Engineer: The target is an HTH hxlR-type domain-containing protein from Nocardioides: MLLPSDPGRGVFHSRWDIEIIALGLMGECRFGDFQRRLGISRKVLSERLRQLVAEDFFERRLYQARPPRYEYRLTPKGKALRVAIAAMAAWVREWRPGLEDSWLIEPHE

The starting antibody Fv is: VH: QVHLQQSGAELLRPGTSVKMSCKASGYTFTDYYMGWTKQRPGHGLEWIGDIDPSDGDVNYNEKFKGKATLTADKSSSTAYMQFSSLTSEDSAIYYCARVKILGTRIRRYDYWGQGTSVTVSS VL: DIILTQDELSNPVTSGESVSISCRSSKSLVDDEGFKFINWFLQRPGQSPQLLIYLASYRGSGVSDRFSGSGSGTDFTLEISRVKAEDVGVYYCQQTYELPLTFGGGTKLEIK

In silico complex, binder last:
């Protein structure tokens, strides 16, 4: 349900959440790569990723111990949005030419 | 429908051992850790350890290393905890709980069994 | 080991009022990315613990929005609005910042 009747009760809490999930579907997993693609502040991105982890869309995995560094991988719940996001991307391609680059999804499994 | 069914109450003598069980249903057993917690009156809750049922890897609280043994049987979706060399201080309620791991340090204890009461008396 | 300290509530709470339960940690539970590694549980009389809040502020599945969590660093709070009879029990905080996982000593909530 993308259009909740009550503010703050939607599936997503920010426009950035769908875009972060879409980037994850495209294979992005590192904070810097998300930030570069989205052009948002570290504070905003950090808050969105924490929310998405807490809601089981991403898990945070250690990939370097010293210093500790993490990557964000989609969970099965997060990956399940692939079909919905692909449908939205197809709609954008047909009805909003010029926006489709932000909705490209390349399969990675 | 997630359910954790623990084995029944135990009355035991000092120096013996006990093996209690926690049977999981309503989810894929190997997708979650199983955690074990001790509760004595007046002592609150004490973490014993957890096990990854997919490979049998265990994290123990050092206090219980050598005392507790955690195992899991994938075919029966059942986790086990064995206590050895029982004393009166082992008299407690022992809980299993399902643990969602969402990365380093992110442990969500979302469903708990009903508890197994262990009484150790001479 | 990380020690979690929970204060006692001074008096039974009147039904319909709000209450705050504190948890103080001997060590910061927040990492460089802002994750806060503390959970809250309710144990009703004769029952097993029930998850209320995880990662300091996120409600568990099916948990009423009357429960909210906040805090950072070493100081964390569980807020319960419009307290009901079903909220009676002992509230525990738990840290997951480092092993061994540890619990606070509990805060008993009584009504009237």
């Amino acid at each position: 349900m993308l259009l909740p009747s009550d503010p703050g009760r939607g599936v997503f809490h920010s426009r950035w959440d769908i875009e972060i999930i879409a980037l994850g579907l495209m294979g992005e997993c590192r904070f810097g790569d998300f930030q570069r693609r989205l052009g948002i502040s570290r504070k905003v991105l950090s808050e969105r990723l924490r929310q998405l982890v807490a809601e089981d869309f991403f898990e945070r995995r250690l990939y370097q111990a010293r210093p500790p560094r993490y990557e964000y991988r989609l969970t099965p719940k997060g990956k399940a949005l692939r079909v919905a996001i692909a449908a939205m991307a197809a709609w954008v391609r047909e009805w909003r030419p010029g926006l489709e680059d932000s909705w490209l999804i390349e399969p990675h499994e | 429908q997630v359910h954790l069914q623990q084995s029944g109450a135990e009355l035991l003598r000092p120096g013996t051992s006990v093996k209690m069980s926690c049977k999981a249903s309503g989810y894929t057993f190997t997708d979650y850790y199983m955690g074990w917690t001790k509760q004595r009156p007046g002592h609150g809750l004490e973490w014993i350890g957890d096990i990854d049922p997919s490979d049998g890897d265990v994290n123990y609280n050092e206090k219980f290393k050598g005392k507790a043994t955690l195992t899991a049987d994938k075919s029966s979706s059942t986790a086990y905890m064995q206590f050895s060399s029982l004393t009166s201080e082992d008299s407690a309620i022992y809980y299993c709980a399902r643990v969602k791991i969402l990365g380093t340090r992110i442990r969500r204890y979302d469903y708990w069994g009903q508890g197994t009461s262990v009484t150790v008396s001479s | 080991d990380i020690i979690l300290t929970q204060d006692e509530l001074s008096n039974p709470v009147t039904s319909g009022e709000s209450v705050s339960i504190s948890c103080r940690s001997s060590k910061s539970l927040v990492d460089d990315e802002g994750f806060k590694f503390i959970n809250w549980f309710l144990q009703r009389p004769g029952q097993s613990p029930q998850l209320l809040i995880y990662l300091a502020s996120y409600r568990g599945s099916g948990v009423s929005d009357r429960f909210s969590g906040s805090g950072s660093g070493t100081d964390f709070t569980l807020e319960i609005s419009r307290v009901k009879a079903e909220d009676v029990g002992v509230y525990y905080c738990q840290q997951t910042y480092e092993l061994p996982l540890t619990f606070g000593g509990g805060t008993k909530l009584e009504i009237k």

Where do they meet?

Analyst: On a patch of helix and strand. The light chain covers target Arg50 through Ala54, while heavy CDR-H3 and light CDR-L1 converge on target Arg60. Numbering is sequential along each chain; binder residues are marked heavy or light, and the rest are the target's. All structures and binding effects here are computed, not measured.

Engineer: The first step makes heavy Arg105 to His and light Phe35 to Met. The arginine grazes Tyr70; the phenylalanine rests on Arg50, Val53 and Arg60. Does this strengthen binding?

Analyst: Yes, predicted binding strengthens, and this becomes the template for further mutations. Heavy His105 has no steady contact, while light Met35 adds Leu49 and Tyr72, perhaps through flexibility. Heavy Lys100 replaces heavy Arg108 in a salt bridge to Asp56, and heavy Thr104 gains hydrogen bonds to the Arg60 and Leu62 backbone. Neither mutation can take sole credit.

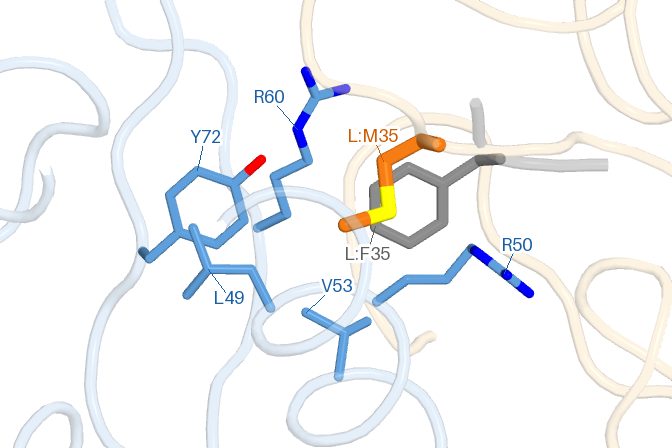
Light Phe35 to Met, old side chain gray and new orange, with target Leu49, Arg50, Val53, Arg60 and Tyr72 blue. The close-ups each come from a single predicted structure, whose polar contacts are dashed; only those that persist from model to model count as bonds in the text.

Engineer: Light Tyr58 lies against Arg50, Gln51 and Ala54, hydrogen bonding to Gln51. Say whether light Tyr58 to Phe hurts or helps.

Analyst: It helps in the prediction and joins the template. The ring keeps its packing without the hydrogen bonds, suggesting the hydroxyl doesn't repay the cost of shedding water.

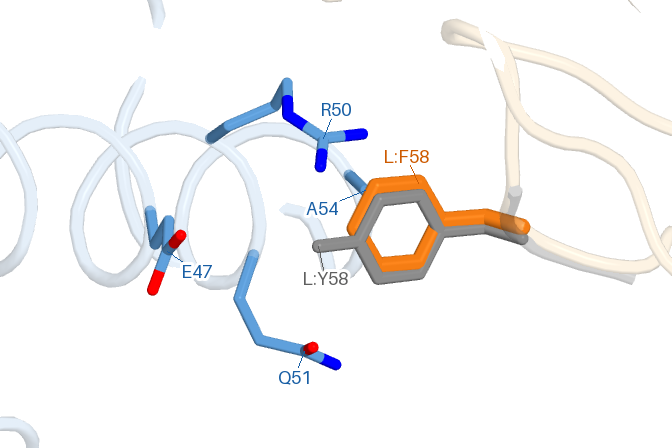
Light Tyr58 to Phe beside target Arg50, Gln51 and Ala54.

Engineer: Light Ser57 hydrogen bonds to Arg50. Verdict on light Ser57 to Thr?

Analyst: Neutral as modelled, so the template stands. Threonine keeps that bond, and its methyl apparently adds little.

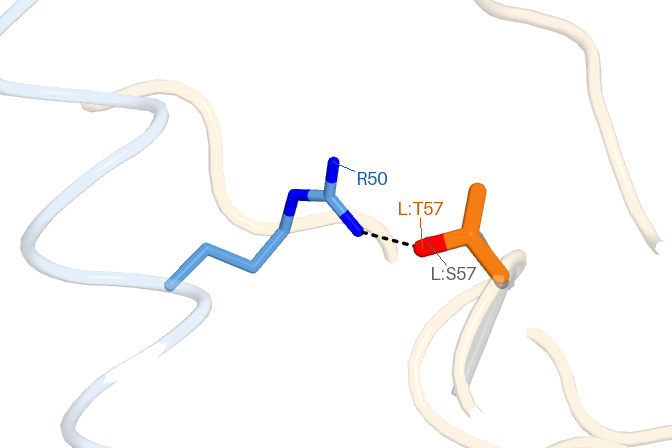
Light Ser57 to Thr beside target Arg50.

Engineer: Light Met35 touches Leu49, Arg50, Val53, Arg60 and Tyr72; light Phe58 covers Arg50, Gln51 and Ala54. True or false: light Met35 to Trp with light Phe58 to Tyr would outperform the template.

Analyst: False, it is predicted to underperform. Tryptophan misses Leu49 and Tyr72, and tyrosine misses Arg50. Tyrosine is already the poorer choice there, so tryptophan's share is uncertain.

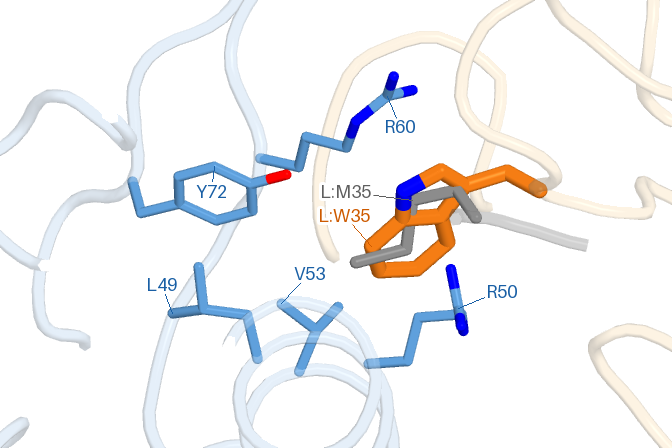
Light Met35 to Trp among target Leu49, Val53, Arg60 and Tyr72.

Engineer: Heavy Tyr33 has no stable contact, and light Ser57 bonds to Arg50. Does heavy Tyr33 to Leu with light Ser57 to Thr strengthen binding?

Analyst: No, computed binding weakens. The Arg50 bond survives, but heavy Ile106 leaves Arg60. Since the threonine alone is neutral, suspicion falls on losing heavy Tyr33, which may support CDR-H3.

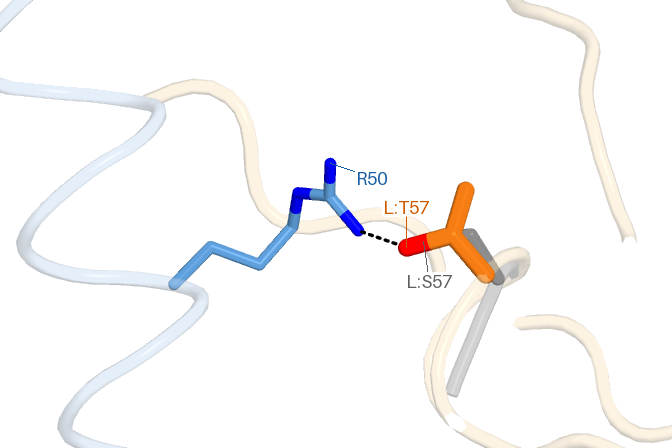
Light Ser57 to Thr with target Arg50.

Engineer: Heavy Ile101 brushes Glu59, and light Met35 reaches in to Leu49. Say whether heavy Ile101 to Val with light Met35 to Phe hurts or helps.

Analyst: It hurts predicted binding. Valine has no lasting contact, phenylalanine misses Leu49, and heavy Arg108 takes Asp56 back from heavy Lys100. CDR-H3 seems to shift, but either mutation could be responsible.

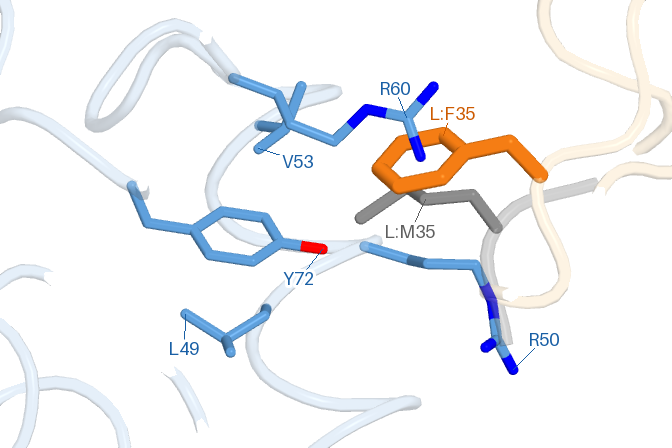
Light Met35 to Phe among target Leu49, Val53, Arg60 and Tyr72.

Engineer: Heavy Thr104 bonds to the strand backbone and leans on Leu62; light Phe58 covers the helix. Verdict on heavy Thr104 to Asp with light Phe58 to Tyr?

Analyst: Strongly detrimental in the prediction, with no reliable pose to read contacts from. A charge beside hydrophobic Leu62 may compound the tyrosine's cost.

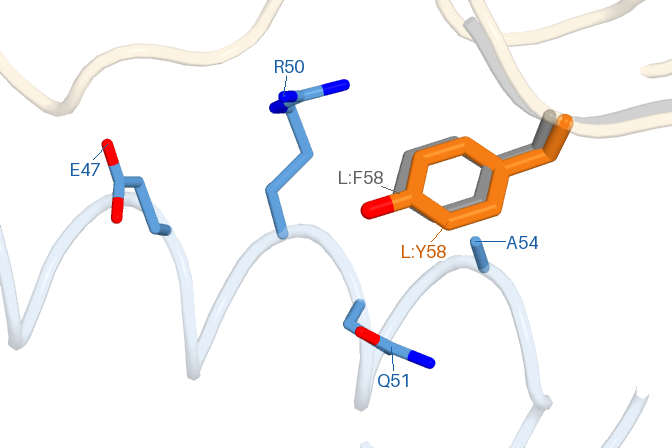
Light Phe58 to Tyr beside target Arg50, Gln51 and Ala54.

Engineer: Light Glu33 pairs with Arg60, bonds to Ser46 and Tyr72, and touches Phe31. Light Leu55 meets Arg50, Val53 and Ala54. True or false: light Glu33 to Phe with light Leu55 to Phe would outperform the template.

Analyst: False, it is expected to fall far behind, and its placement is uncertain. Losing the salt bridge, crowding the helix, or both could explain that.

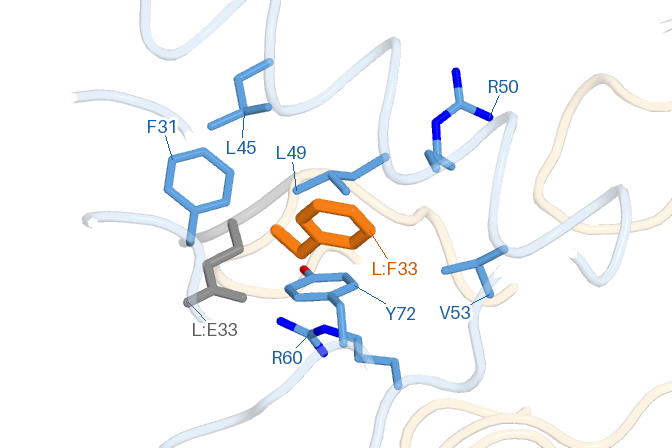
Light Glu33 to Phe, overlaid on the earlier pose, near target Phe31, Arg60 and Tyr72.

Engineer: Heavy His105 has no steady partner, while light Met35 reaches Leu49. Does heavy His105 to Pro with light Met35 to Phe strengthen binding?

Analyst: No, predicted binding stays about the same, and the template stands. Proline skims Arg60. Phenylalanine again misses Leu49, but light Glu33 and light Gly34 gain backbone hydrogen bonds to Arg50, which may compensate.

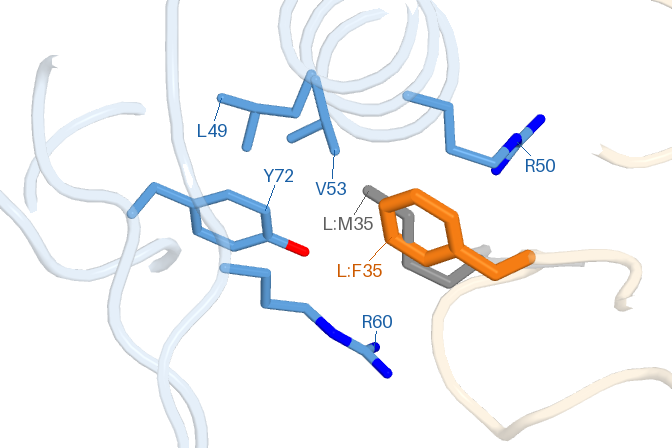
Light Met35 to Phe among target Leu49, Arg50, Arg60 and Tyr72.

Engineer: Neither heavy His105 nor light Leu99 holds a target contact. Say whether heavy His105 to Asn with light Leu99 to Lys hurts or helps.

Analyst: It helps, as computed, and both enter the template. Neither new residue steadily touches the target, so contacts don't explain the gain.

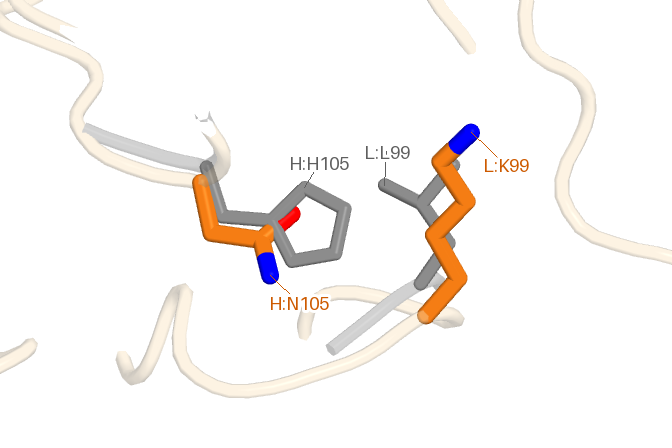
Heavy His105 to Asn and light Leu99 to Lys, with no target residue nearby.

Engineer: Light Val30 also lacks a steady contact. Verdict on light Val30 to Glu?

Analyst: Predicted neutral, and not kept. Glutamate finds no target partner either, which probably accounts for the tie.

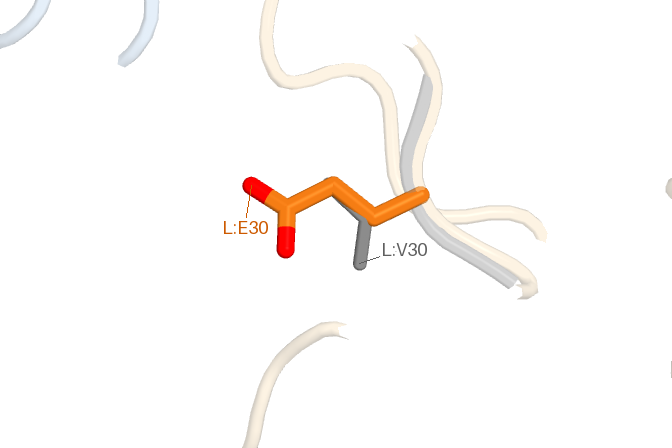
Light Val30 to Glu, with no target residue nearby.

Engineer: Heavy Leu102 rests on Asp56 and pairs backbones with Arg60, which light Asp31 holds in a salt bridge. True or false: heavy Leu102 to Ile with light Asp31 to Asn would outperform the template.

Analyst: False, predicted binding is far weaker, with no dependable pose. Both look conservative, but asparagine removes a charge, and isoleucine's branching near the backbone may disturb the pairing.

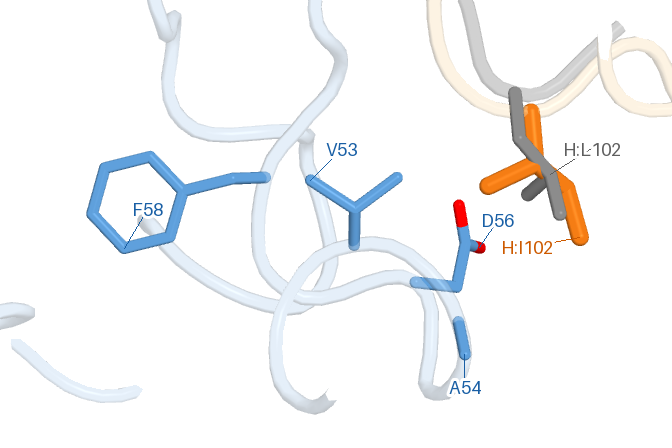
Heavy Leu102 to Ile near target Val53, Ala54, Asp56 and Phe58.

Engineer: Heavy Thr104 bonds to the strand and touches Leu62; heavy Arg108 only grazes Ala54. Does heavy Thr104 to Ser with heavy Arg108 to Ile strengthen binding?

Analyst: No, modelled binding gets much weaker. Serine keeps the hydrogen bonds but loses the Leu62 packing, isoleucine makes no steady contact, and light Leu55 leaves Val53. The threonine's methyl or the arginine's charge may matter, though these modest contact changes hardly explain so large a drop.

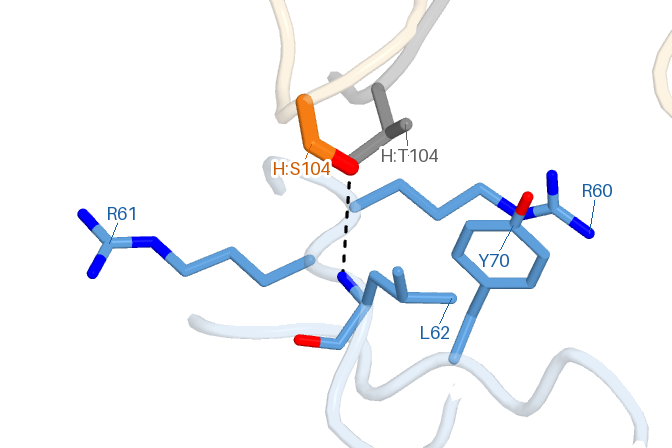
Heavy Thr104 to Ser beside target Arg60, Arg61, Leu62 and Tyr70.

Engineer: Light Leu55 sits against Val53 and Ala54, and light Phe58 against Arg50, Gln51 and Ala54. Say whether light Leu55 to Thr with light Phe58 to His hurts or helps.

Analyst: It hurts in the model. Histidine keeps the ring's contacts, but threonine retains only a backbone bond to Arg50. This helix face probably prefers nonpolar cover.

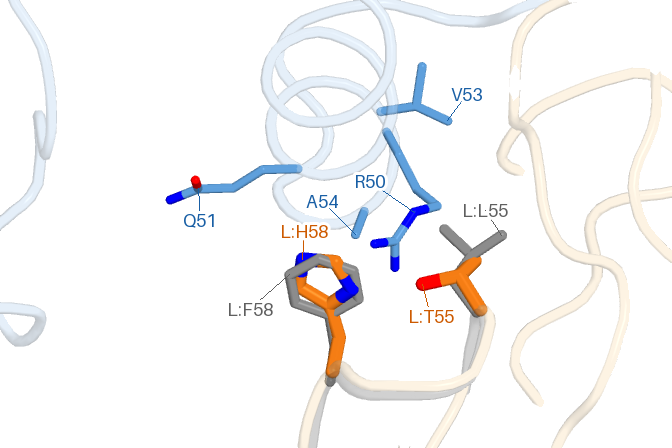
Light Leu55 to Thr and light Phe58 to His against target Arg50, Gln51, Val53 and Ala54.

Engineer: Heavy Asp57 has no regular target contact. Verdict on heavy Asp57 to Glu?

Analyst: Neutral by prediction, leaving the template unchanged. Glutamate keeps the charge and still finds no partner, so presumably little changes.

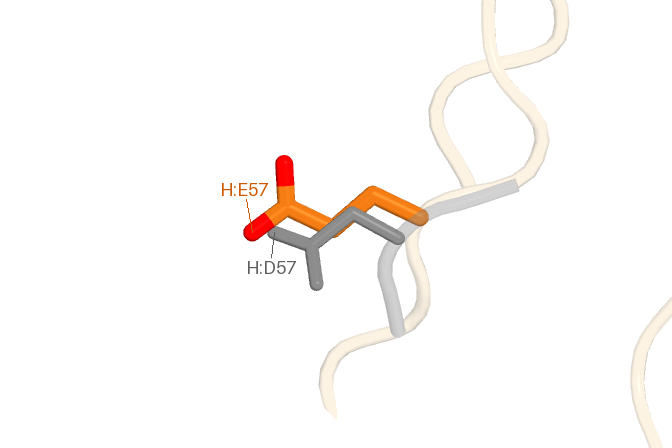
Heavy Asp57 to Glu, with no target residue nearby.

Engineer: Heavy Arg108 brushes Ala54, and light Asp31 pairs with Arg60. True or false: heavy Arg108 to Gln with light Asp31 to Phe would outperform the template.

Analyst: False, it is predicted to do far worse, without a trustworthy pose. Removing an acid from Arg60 is again a plausible cause, although both variants replacing heavy Arg108 also fall sharply.

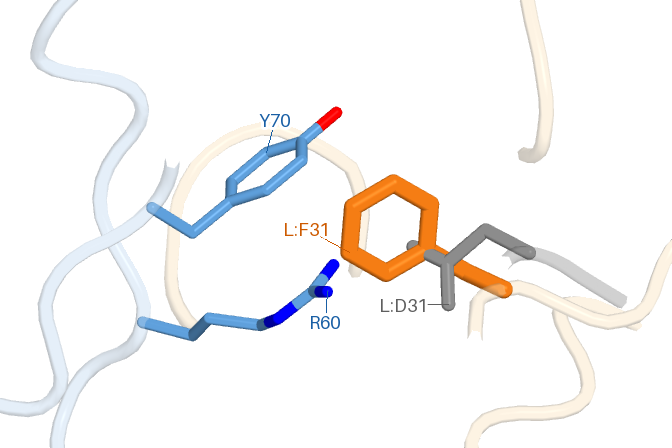
Light Asp31 to Phe, overlaid on the earlier pose, near target Arg60 and Tyr70.

Engineer: Light Glu33 engages Phe31, Ser46, Arg60 and Tyr72; light Phe58 lies by Arg50. Does light Glu33 to Thr with light Phe58 to Arg strengthen binding?

Analyst: No, predicted binding weakens greatly, and no clear pose emerges. Threonine cannot form the salt bridge, and arginine may repel Arg50.

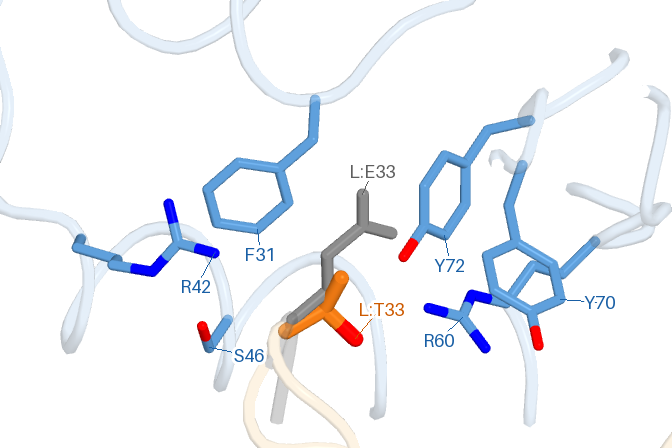
Light Glu33 to Thr, overlaid on the earlier pose, near target Phe31, Ser46, Arg60 and Tyr72.

Engineer: Which design is best overall?

Analyst: The one carrying heavy Arg105 to Asn, light Phe35 to Met, light Tyr58 to Phe and light Leu99 to Lys. It is predicted to bind far better than the start, with a confidently modelled interface: VH: QVHLQQSGAELLRPGTSVKMSCKASGYTFTDYYMGWTKQRPGHGLEWIGDIDPSDGDVNYNEKFKGKATLTADKSSSTAYMQFSSLTSEDSAIYYCARVKILGTNIRRYDYWGQGTSVTVSS VL: DIILTQDELSNPVTSGESVSISCRSSKSLVDDEGMKFINWFLQRPGQSPQLLIYLASFRGSGVSDRFSGSGSGTDFTLEISRVKAEDVGVYYCQQTYEKPLTFGGGTKLEIK

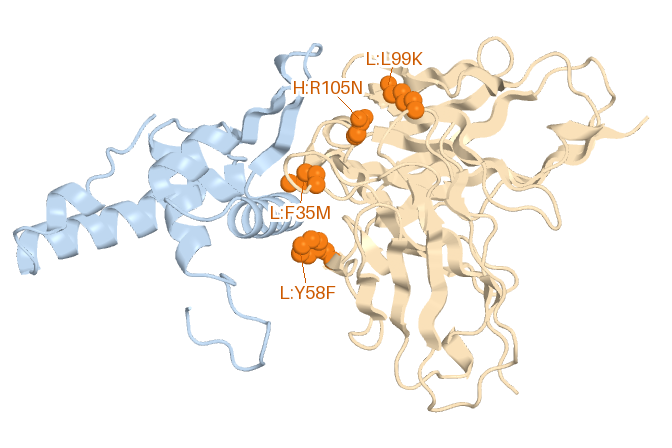
The final complex, target pale blue and binder pale orange, with side chains differing from the start as orange spheres.

Engineer: What does this target want from a binder?

Analyst: The predictions favor acids at light 31 and 33 around Arg60, and nonpolar cover on the helix from light Met35, Leu55 and Phe58, though phenylalanine at light 35 ties in one pairing. They also favor heavy Leu102 and Thr104 bonding along the strand backbone, with heavy Lys100 facing Asp56 and heavy Ile106 against Arg60.

They argue against removing those acids, making light 55 or 58 more polar, or changing heavy Leu102 or Thr104. Even heavy Tyr33 and Arg108, with little direct contact, seem worth keeping. Most of these warnings rest on paired mutations, so each position's share remains an inference.